# Designing a minibinder against THEM4

The target is a bacterial acyl-coenzyme A thioesterase, THEM4.

Target sequence: MNEMLMDLERQEEVNLHRNCFACGSNNGIGLGLKFYKKEGGTVFGNFYADPKYEGYSGVIHGGIIATLLDSVMTHCLLMENIPAFTGRLLIKYSAPIRTGRIVRLEARIVGESRRVFTLEGKAFVEGKKVASAKARYMRPGPHHIPLDSQSVIPV

Starting binder: YDYDMYTYVDRFGNFYPLPRKKRKKKGLLSEDELDDIVFDEIMEAIDDLEEQGLTPEEIVEYLQQ

Computed backbone of the complex, before any changes:
């Protein structure tokens, strides 16, 4: 009976992403992001703007903001079991995100044309939009190995 | 990172500031509606230039005219 061995292999496969910087639960320097799907297909999550992520004193680093937006948008695809293919982002930073605040993240799929998905992401602090993004992701070809090899990971 | 400016991030995480699009009209569009238009315009320009074979650096240089 090899059911226990198969369970260990599945656990090891899932555990390969436990140290993911964006969403890994075991990454001691990670962002700890968890995402949830709403009715209507919107994905959302919350991020505590811990001072350890600051760029200028009291303000979250812009690279962290980019990671937040990328992660919430890619999870729109991952939750639909669509393999994420690396793409490009266009970001607008509208206001500084001060440390100690809760950042609400929201994203949705806004289009699909040929093999390209278009995503929209927004970040809010106290109901005010502080950053937004659009992204394009391409479907992988039959033998393409995505740069982001993350499989669908439960939120 | 500059506020109220658009930034292109390629698939490797390189950041490229983009020329700020001049806003056309303030009283007729909400801020969100204007942003959507500008995002779409910039994204379509990037798509067209990539289809022509330009690199991210060439695309940014072209858009900074």
């Amino acid at each position: 009976m090899n059911e226990m061995l198969m369970d260990l292999e599945r656990q090891e496969e899932v555990n390969l992403h436990r140290n993911c910087f964006a969403c890994g639960s075991n990454n001691g320097i990670g962002l700890g992001l968890k995402f949830y799907k709403k009715e209507g297909g919107t994905v959302f999550g919350n991020f505590y703007a811990d001072p350890k992520y600051e760029g200028y004193s009291g303000v979250i680093h812009g690279g962290i903001i980019a990671t937040l937006l990328d992660s919430v948008m890619t999870h729109c695809l991952l939750m639909e079991n669509i393999p994420a293919f690396t793409g490009r982002l266009l970001i607008k930073y509208s206001a500084p995100i001060r440390t100690g605040r809760i950042v609400r993240l929201e994203a949705r799929i806004v289009g699909e044309s040929r093999r390209v998905f278009t995503l929209e992401g927004k970040a809010f602090v106290e109901g005010k939009k502080v950053a937004s993004a659009k992204a394009r992701y391409m479907r992988p070809g039959p033998h393409h190995i995505p740069l982001d090899s993350q499989s669908v990971i439960p939120v | 990172y500059d506020y109220d400016m658009y930034t292109y991030v390629d698939r490797f995480g390189n950041f490229y500031p983009l020329p700020r699009k001049k806003r056309k009209k303030k009283g007729l569009l909400s801020e969100d509606e204007l942003d959507d238009i500008v995002f779409d315009e910039i994204m379509e320009a990037i798509d067209d230039l990539e289809e022509q074979g330009l690199t991210p650096e060439e695309i940014v240089e072209y858009l900074q005219q």

All structures and binding changes here are computational predictions rather than experimental observations.

## The first strand and the helix beside it

Trial 1 makes Asp4His and Asp10Gly in the binder's first strand. Asp4 only grazes the target's Lys92 and Tyr93, and Asp10 its Gly87 and Arg88. Predicted affinity falls sharply, and the variant cannot be placed reliably on the target. Such light contacts don't explain this, though two acids have left a positively charged neighborhood and glycine may loosen the strand.

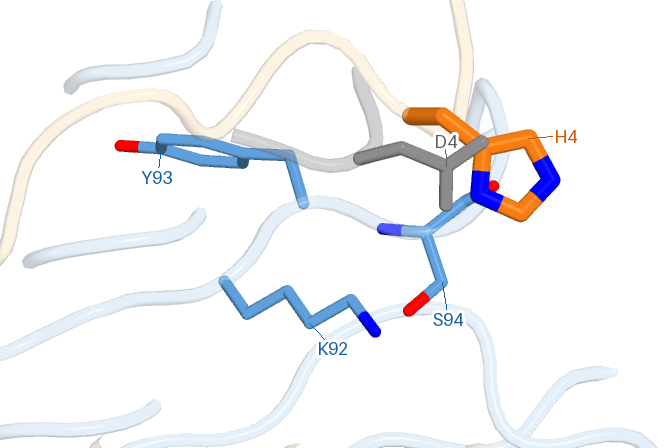
Asp4His, overlaid on the earlier pose near the target's Lys92 and Tyr93, with the old side chain gray, the new one orange and target residues blue. The close-ups each come from a single predicted structure, whose polar contacts are dashed; only those that persist from model to model count as bonds in the text.

Trial 2 puts Met43Gln and Ile46Ala in the first helix. Met43 rests on the target's Leu90, Ala135 and Arg136, and Ile46 on its Arg88. Computed binding goes far down, with no dependable pose. One side chain turns polar and the other shrinks, which probably strips away nonpolar packing. The starting binder remains the working design.

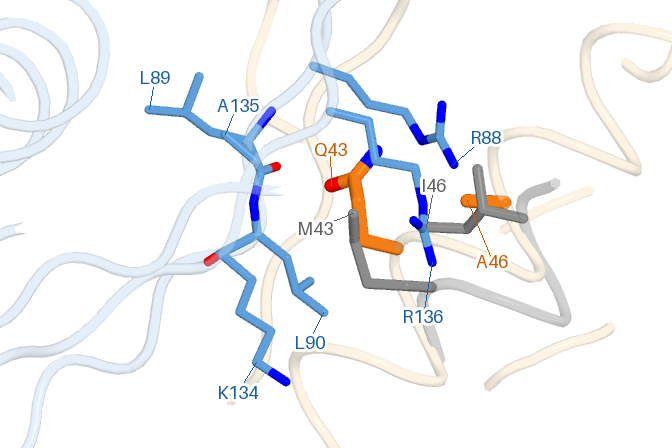
Met43Gln and Ile46Ala, overlaid on the earlier pose beside the target's Arg88, Leu90, Ala135 and Arg136.

Trial 3 pairs Leu18Ile with Asp36Ser. Leu18, in the second strand, brushes the target's Leu90, while Asp36 forms a salt bridge with its Lys134 but also lies near its Glu120. Predicted affinity rises, and both mutations enter the working design.

Ser36 hydrogen-bonds to Lys134, and Ile18 has no lasting target contact. The binder's Asp4 and Asp32 pick up the target's Lys92 and Lys122, respectively, while Met43 leaves Ala135. Serine plausibly keeps a link to the lysine without repelling the glutamate, although Ile18 may contribute too.

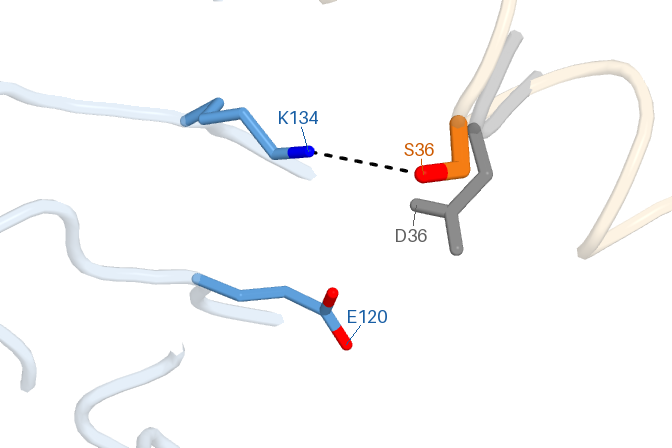
Asp36Ser beside the target's Glu120 and Lys134.

Trial 4 tests Val9Asp and Asp47Ser. Val9 packs against the target's Leu89 and shares a backbone hydrogen bond with it, and Asp47 forms salt bridges with the target's Arg88 and Arg136. The variant is a much poorer predicted binder and has no trustworthy pose. Aspartate suits neither a strand nor a leucine neighbor, and serine cannot offset the arginines' charge, so either could be responsible.

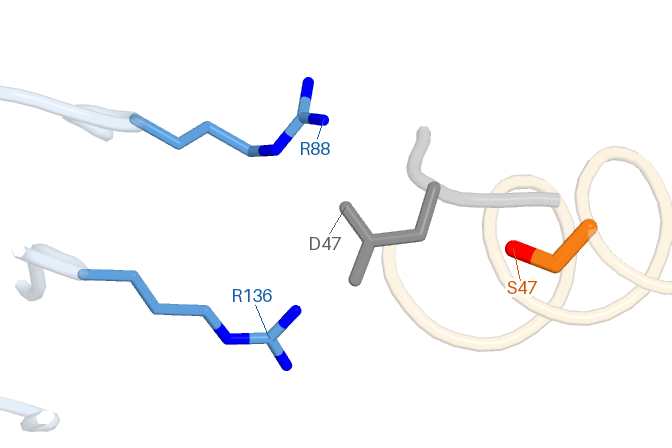
Asp47Ser, overlaid on the earlier pose near the target's Arg88 and Arg136.

## The strand pairing and its surroundings

Trial 5 makes Thr7Ala and Tyr8Trp. Thr7 hydrogen-bonds backbone to backbone with the target's Ile91, and Tyr8 both leans on and hydrogen-bonds to its Arg88. Computed binding goes up, so the pair is carried forward. Ala7 keeps the backbone bond, and Trp8 lies against the target's Leu90 instead of Arg88. The broad indole ring may cover that leucine well, but its effect cannot be separated from the alanine's.

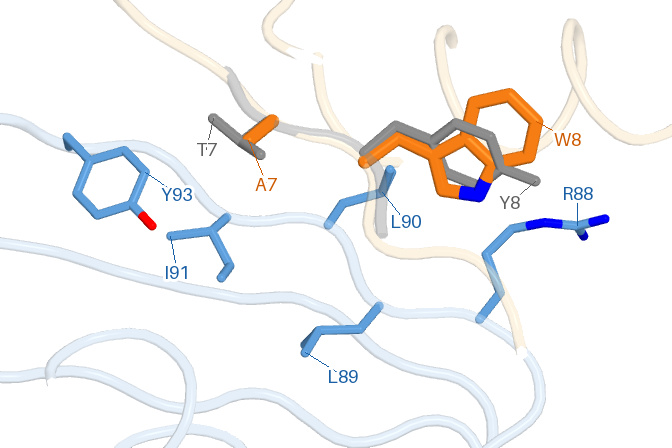
Thr7Ala and Tyr8Trp along the target's Arg88, Leu90 and Ile91.

Trial 6 combines Ala7Ser with Leu28Gly. Ala7 has its backbone bond to the target's Ile91, and Leu28 sits in a loop with no persistent target contact. This time predicted affinity falls, and both are dropped. Ser7 retains the bond and touches the target's Tyr93, while Gly28 stays off the interface. A hydroxyl may be unwelcome here, or glycine may make the loop too flexible.

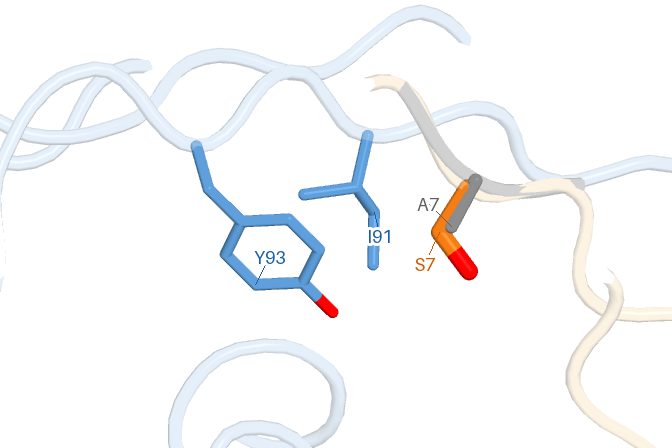
Ala7Ser next to the target's Ile91 and Tyr93.

## Along the first helix

Trial 7 introduces Asp32Met and Ile42Thr. Asp32 bridges the target's Lys122 and Lys129, and Ile42 packs against its Leu90. The result is a far poorer predicted binder with no reliable placement. Methionine cannot form salt bridges and threonine is smaller and more polar than isoleucine, so both charge pairing and hydrophobic cover probably suffer.

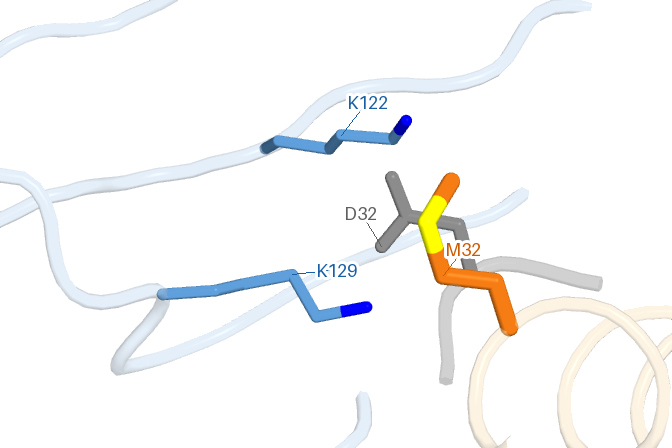
Asp32Met with the target's Lys122 and Lys129.

Trial 8 makes Ile46Glu and Glu50Arg. Both old residues meet the target's Arg88, Ile46 through packing and Glu50 through a salt bridge. Computed binding goes down steeply. Glu46 forms its own salt bridge to Arg88, but Arg50 brings a positive charge close by. Among other shifts, the binder's Glu31 gains a bridge to the target's Lys92, while Ser36 loses Lys134 and Met43 loses Arg88. Repulsion is a likely cost, and the missing isoleucine may be another.

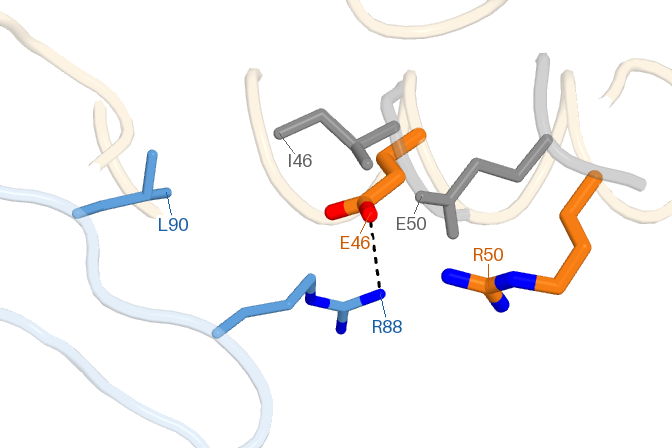
Ile46Glu and Glu50Arg near the target's Arg88 and Leu90.

## The second strand and the central packing

Trial 9 tries Phe15Met with Lys26Glu. Phe15, in the second strand, rests on the target's Ala66 and Tyr93, whereas Lys26 is a loop residue without a regular partner. Predicted affinity is essentially unchanged, and the working design stays as it is. Met15 only skims the target's Gly62, Gly63, Ala66 and Tyr93, and Glu26 finds no steady contact. The ring at 15 seems to add little, unless the two changes offset each other.

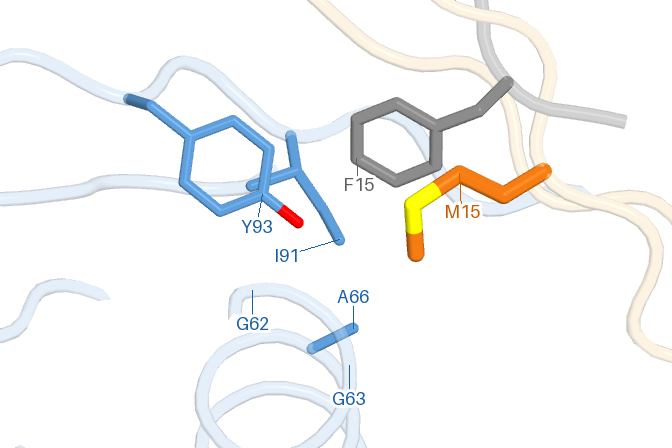
Phe15Met near the target's Gly62, Gly63, Ala66 and Tyr93.

Trial 10 pairs Ala7Trp with Phe39Met. Ala7 is backbone-bonded to the target's Ile91, and Phe39 lies across two target strands, touching Leu90, Ile91, Lys92, Ser132, Ala133 and Lys134. Predicted affinity falls a long way, and no convincing pose emerges. Tryptophan may crowd the strand pairing, and flexible methionine may fill the site less well than a flat ring.

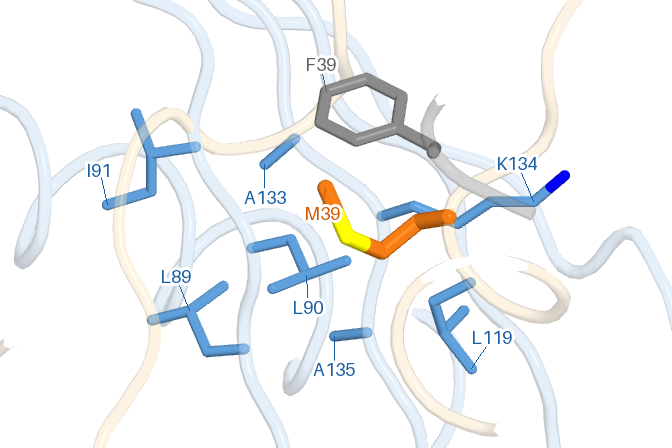
Phe39Met, overlaid on the earlier pose among the target's Leu90, Ile91, Ala133 and Lys134.

Trial 11 tests Ala7Ile and Met43Val. Ala7 pairs with the target's Ile91, and Met43 now reaches its Arg88, Leu90 and Arg136. Computed binding goes down heavily. Ile7 keeps the backbone bond and meets the target's Tyr93, but Val43 no longer reaches Arg88. The binder's Trp8 also slips off Leu90, and Phe39 off Ile91. Extra bulk at 7, a shorter reach at 43, or both may disturb the fit.

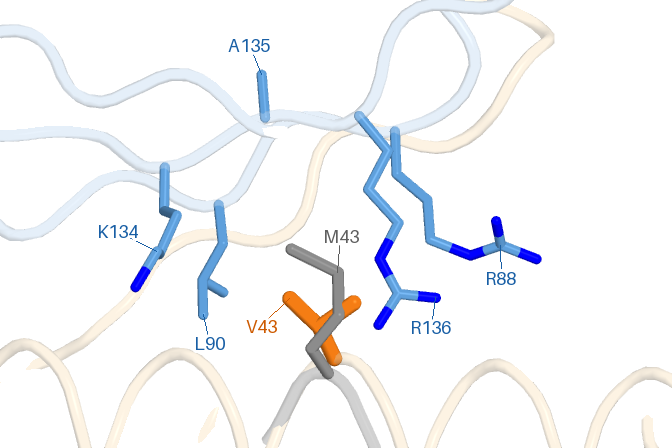
Met43Val beside the target's Arg88, Leu90 and Arg136.

Trial 12 makes Phe39Tyr and Glu50Leu. Phe39 occupies the patch between the target's Leu90 and Lys134, and Glu50 has its salt bridge to Arg88. This is a much poorer predicted binder. Tyr39 hydrogen-bonds to the target's Ser132 but loses Ile91, and Leu50 hardly reaches Arg88. The binder's Tyr6 takes up contact with Leu90 as Trp8 loses it. The new hydrogen bonding apparently cannot make up for the altered packing, the lost salt bridge, or both.

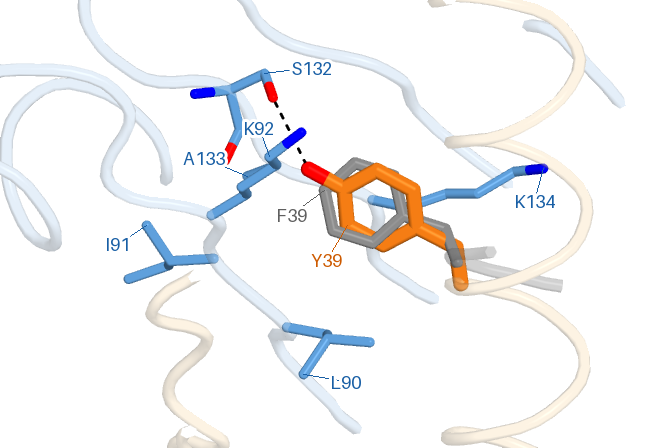
Phe39Tyr with the target's Leu90, Ile91, Ser132 and Lys134.

## The periphery and the paired strands

Trial 13 introduces Pro19Tyr in the second strand and Gln64Asn in the second helix. Neither old residue has a lasting contact with the target. Predicted affinity rises, and both join the working design. The new residues also stay off the target, but the binder's Tyr6 gains packing on the target's Ile91, and Met43 on its Lys134. The effect is presumably indirect, perhaps because replacing proline lets the strand settle.

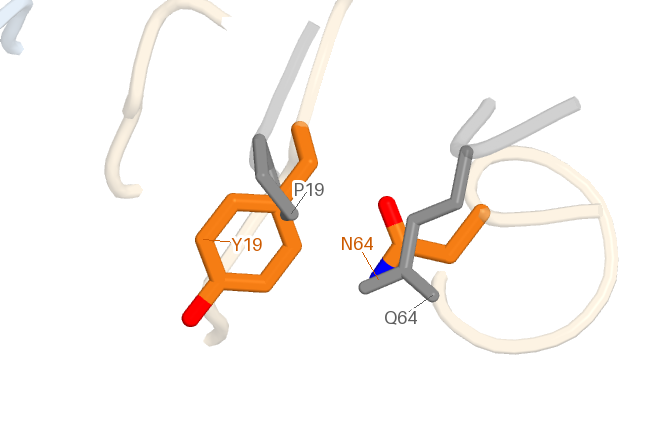
Pro19Tyr and Gln64Asn, with no target residue near enough to draw.

Trial 14 combines Val9Ile and Asp47Leu. Val9 pairs with and packs against the target's Leu89, while Asp47 bridges its Arg88 and Arg136. Computed binding goes down by a wide margin. Ile9 keeps valine's contacts and adds the target's Ile91, but Leu47 merely rests on Arg88. The binder's Phe15, Met43 and Ile46 lose Ala66, Lys134 and Arg88, respectively. The lost salt bridges are the likelier cause, as trial 4 also suggests, though both trials change position 9 too.

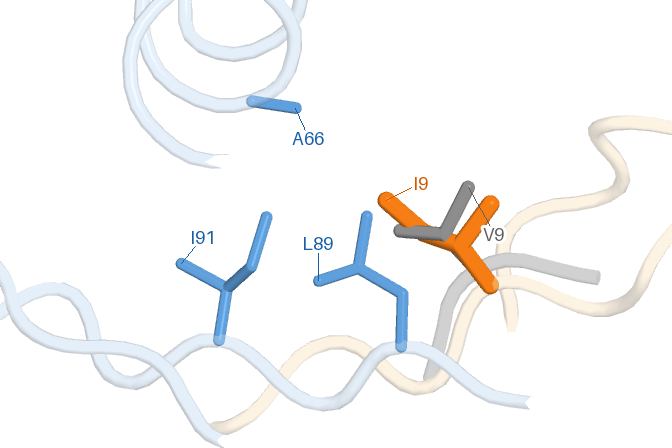
Val9Ile near the target's Ala66, Leu89 and Ile91.

Trial 15 makes Ala7Leu and Ile46Phe. Ala7 holds the backbone bond to the target's Ile91, and Ile46 lies against its Arg88. Predicted affinity falls greatly. Leu7 keeps the bond and touches the target's Tyr93, while Phe46 makes only glancing contact with Arg88. The binder's Trp8 gains Arg88, but Tyr6 loses Ile91 and Phe15 loses Ala66. Either larger side chain may nudge the binder out of its seat.

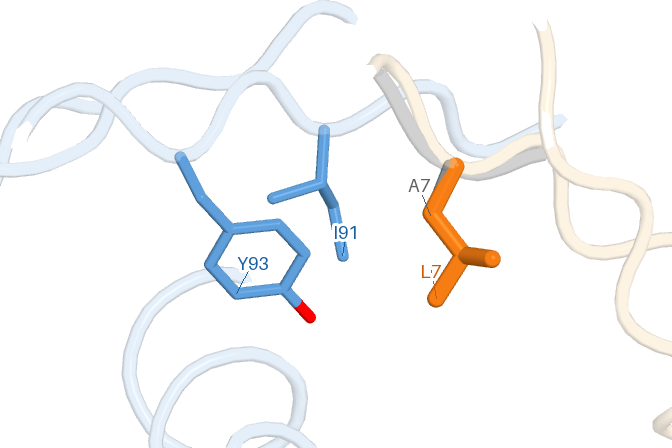
Ala7Leu beside the target's Ile91 and Tyr93.

Trial 16 pairs Tyr1Ser with Phe12Lys, both at loop positions with no steady target contact. The variant is a better predicted binder and becomes the working design. Neither new residue engages the target, but the binder's Arg11 now packs against the target's Phe85. Polar side chains may suit these positions or shift the loop, though the contacts offer little explanation.

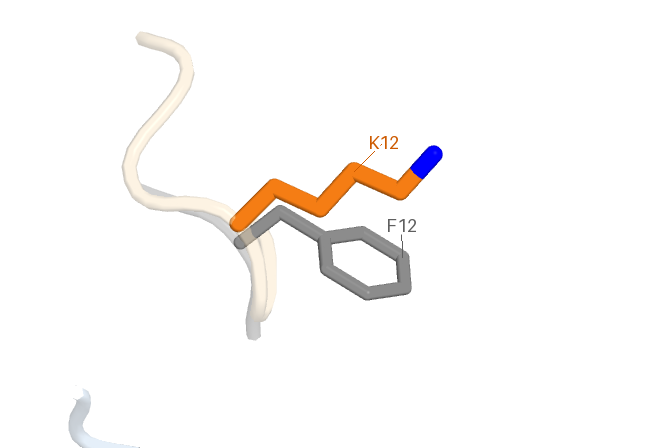
Phe12Lys, with no target residue close enough to show.

Trial 17 tests Tyr6Trp and Asp35Met. Tyr6 sits on the target's Ile91 and Lys92, and Asp35 packs against Lys92 while forming salt bridges with it and Lys129. Computed binding goes sharply down, so neither is kept. Trp6 trades Ile91 for Leu90, and Met35 retains only the packing on Lys92. The binder's Phe15 moves from Ala66 to Tyr93, Trp8 loses Leu90, and Arg11 loses Phe85. Lost charge pairing and crowding by the larger ring are both plausible causes.

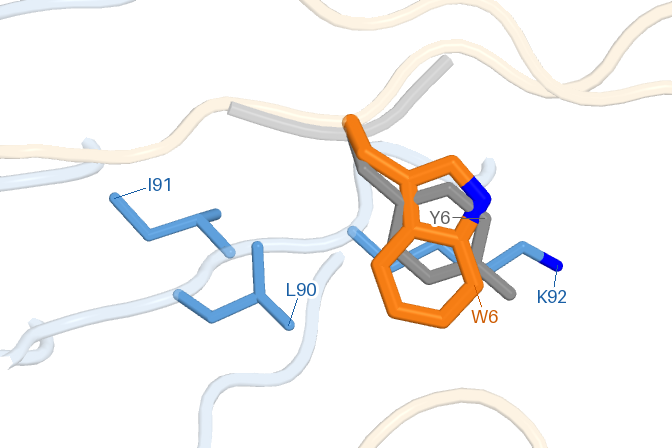
Tyr6Trp against the target's Leu90, Ile91 and Lys92.

## The whole interface

The best design comes from trial 16 and carries Tyr1Ser, Thr7Ala, Tyr8Trp, Phe12Lys, Leu18Ile, Pro19Tyr, Asp36Ser and Gln64Asn. It is a far better predicted binder than the start, with a confidently modelled interface.

Final binder: SDYDMYAWVDRKGNFYPIYRKKRKKKGLLSEDELDSIVFDEIMEAIDDLEEQGLTPEEIVEYLNQ

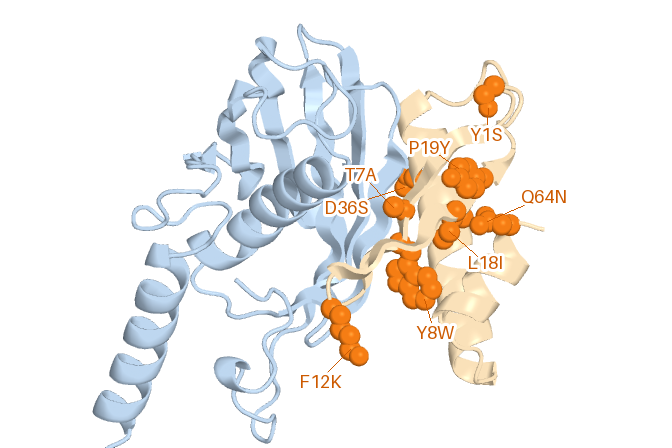
The final complex, with the target pale blue, the binder pale orange and side chains changed from the start as orange spheres.

Since mutations come in pairs, preferences at single positions remain inferences. The predictions favor a binder strand whose Met5, Ala7 and Val9 pair through the backbone with the target's Tyr93, Ile91 and Leu89. Position 7 appears to suit alanine, and position 9 a nonpolar residue. They also favor covering the target's Leu90 with the binder's Trp8, Phe39, Ile42 and Met43, with Ile46 alongside on Arg88. That means a plain aromatic ring at 39, a long nonpolar chain at 43, and branched aliphatics at 42 and 46.

Around this core, the predictions favor acids facing the target's basic residues: Asp4, Asp32 and Asp35 toward the cluster of Lys92, Lys122 and Lys129, Asp40 toward Lys134, Asp47 toward Arg88 and Arg136, and Glu50 toward Arg88. Position 36 is the apparent exception, where neutral serine reaches Lys134 without repelling Glu120. Position 15 seems more tolerant, and positions off the interface can still matter.

The changes to avoid, on these predictions, are bulk at 7, shorter or more polar side chains in the core, a positive charge facing Arg88, and trading the acids at 32, 35, 47 or 50 for hydrophobic residues.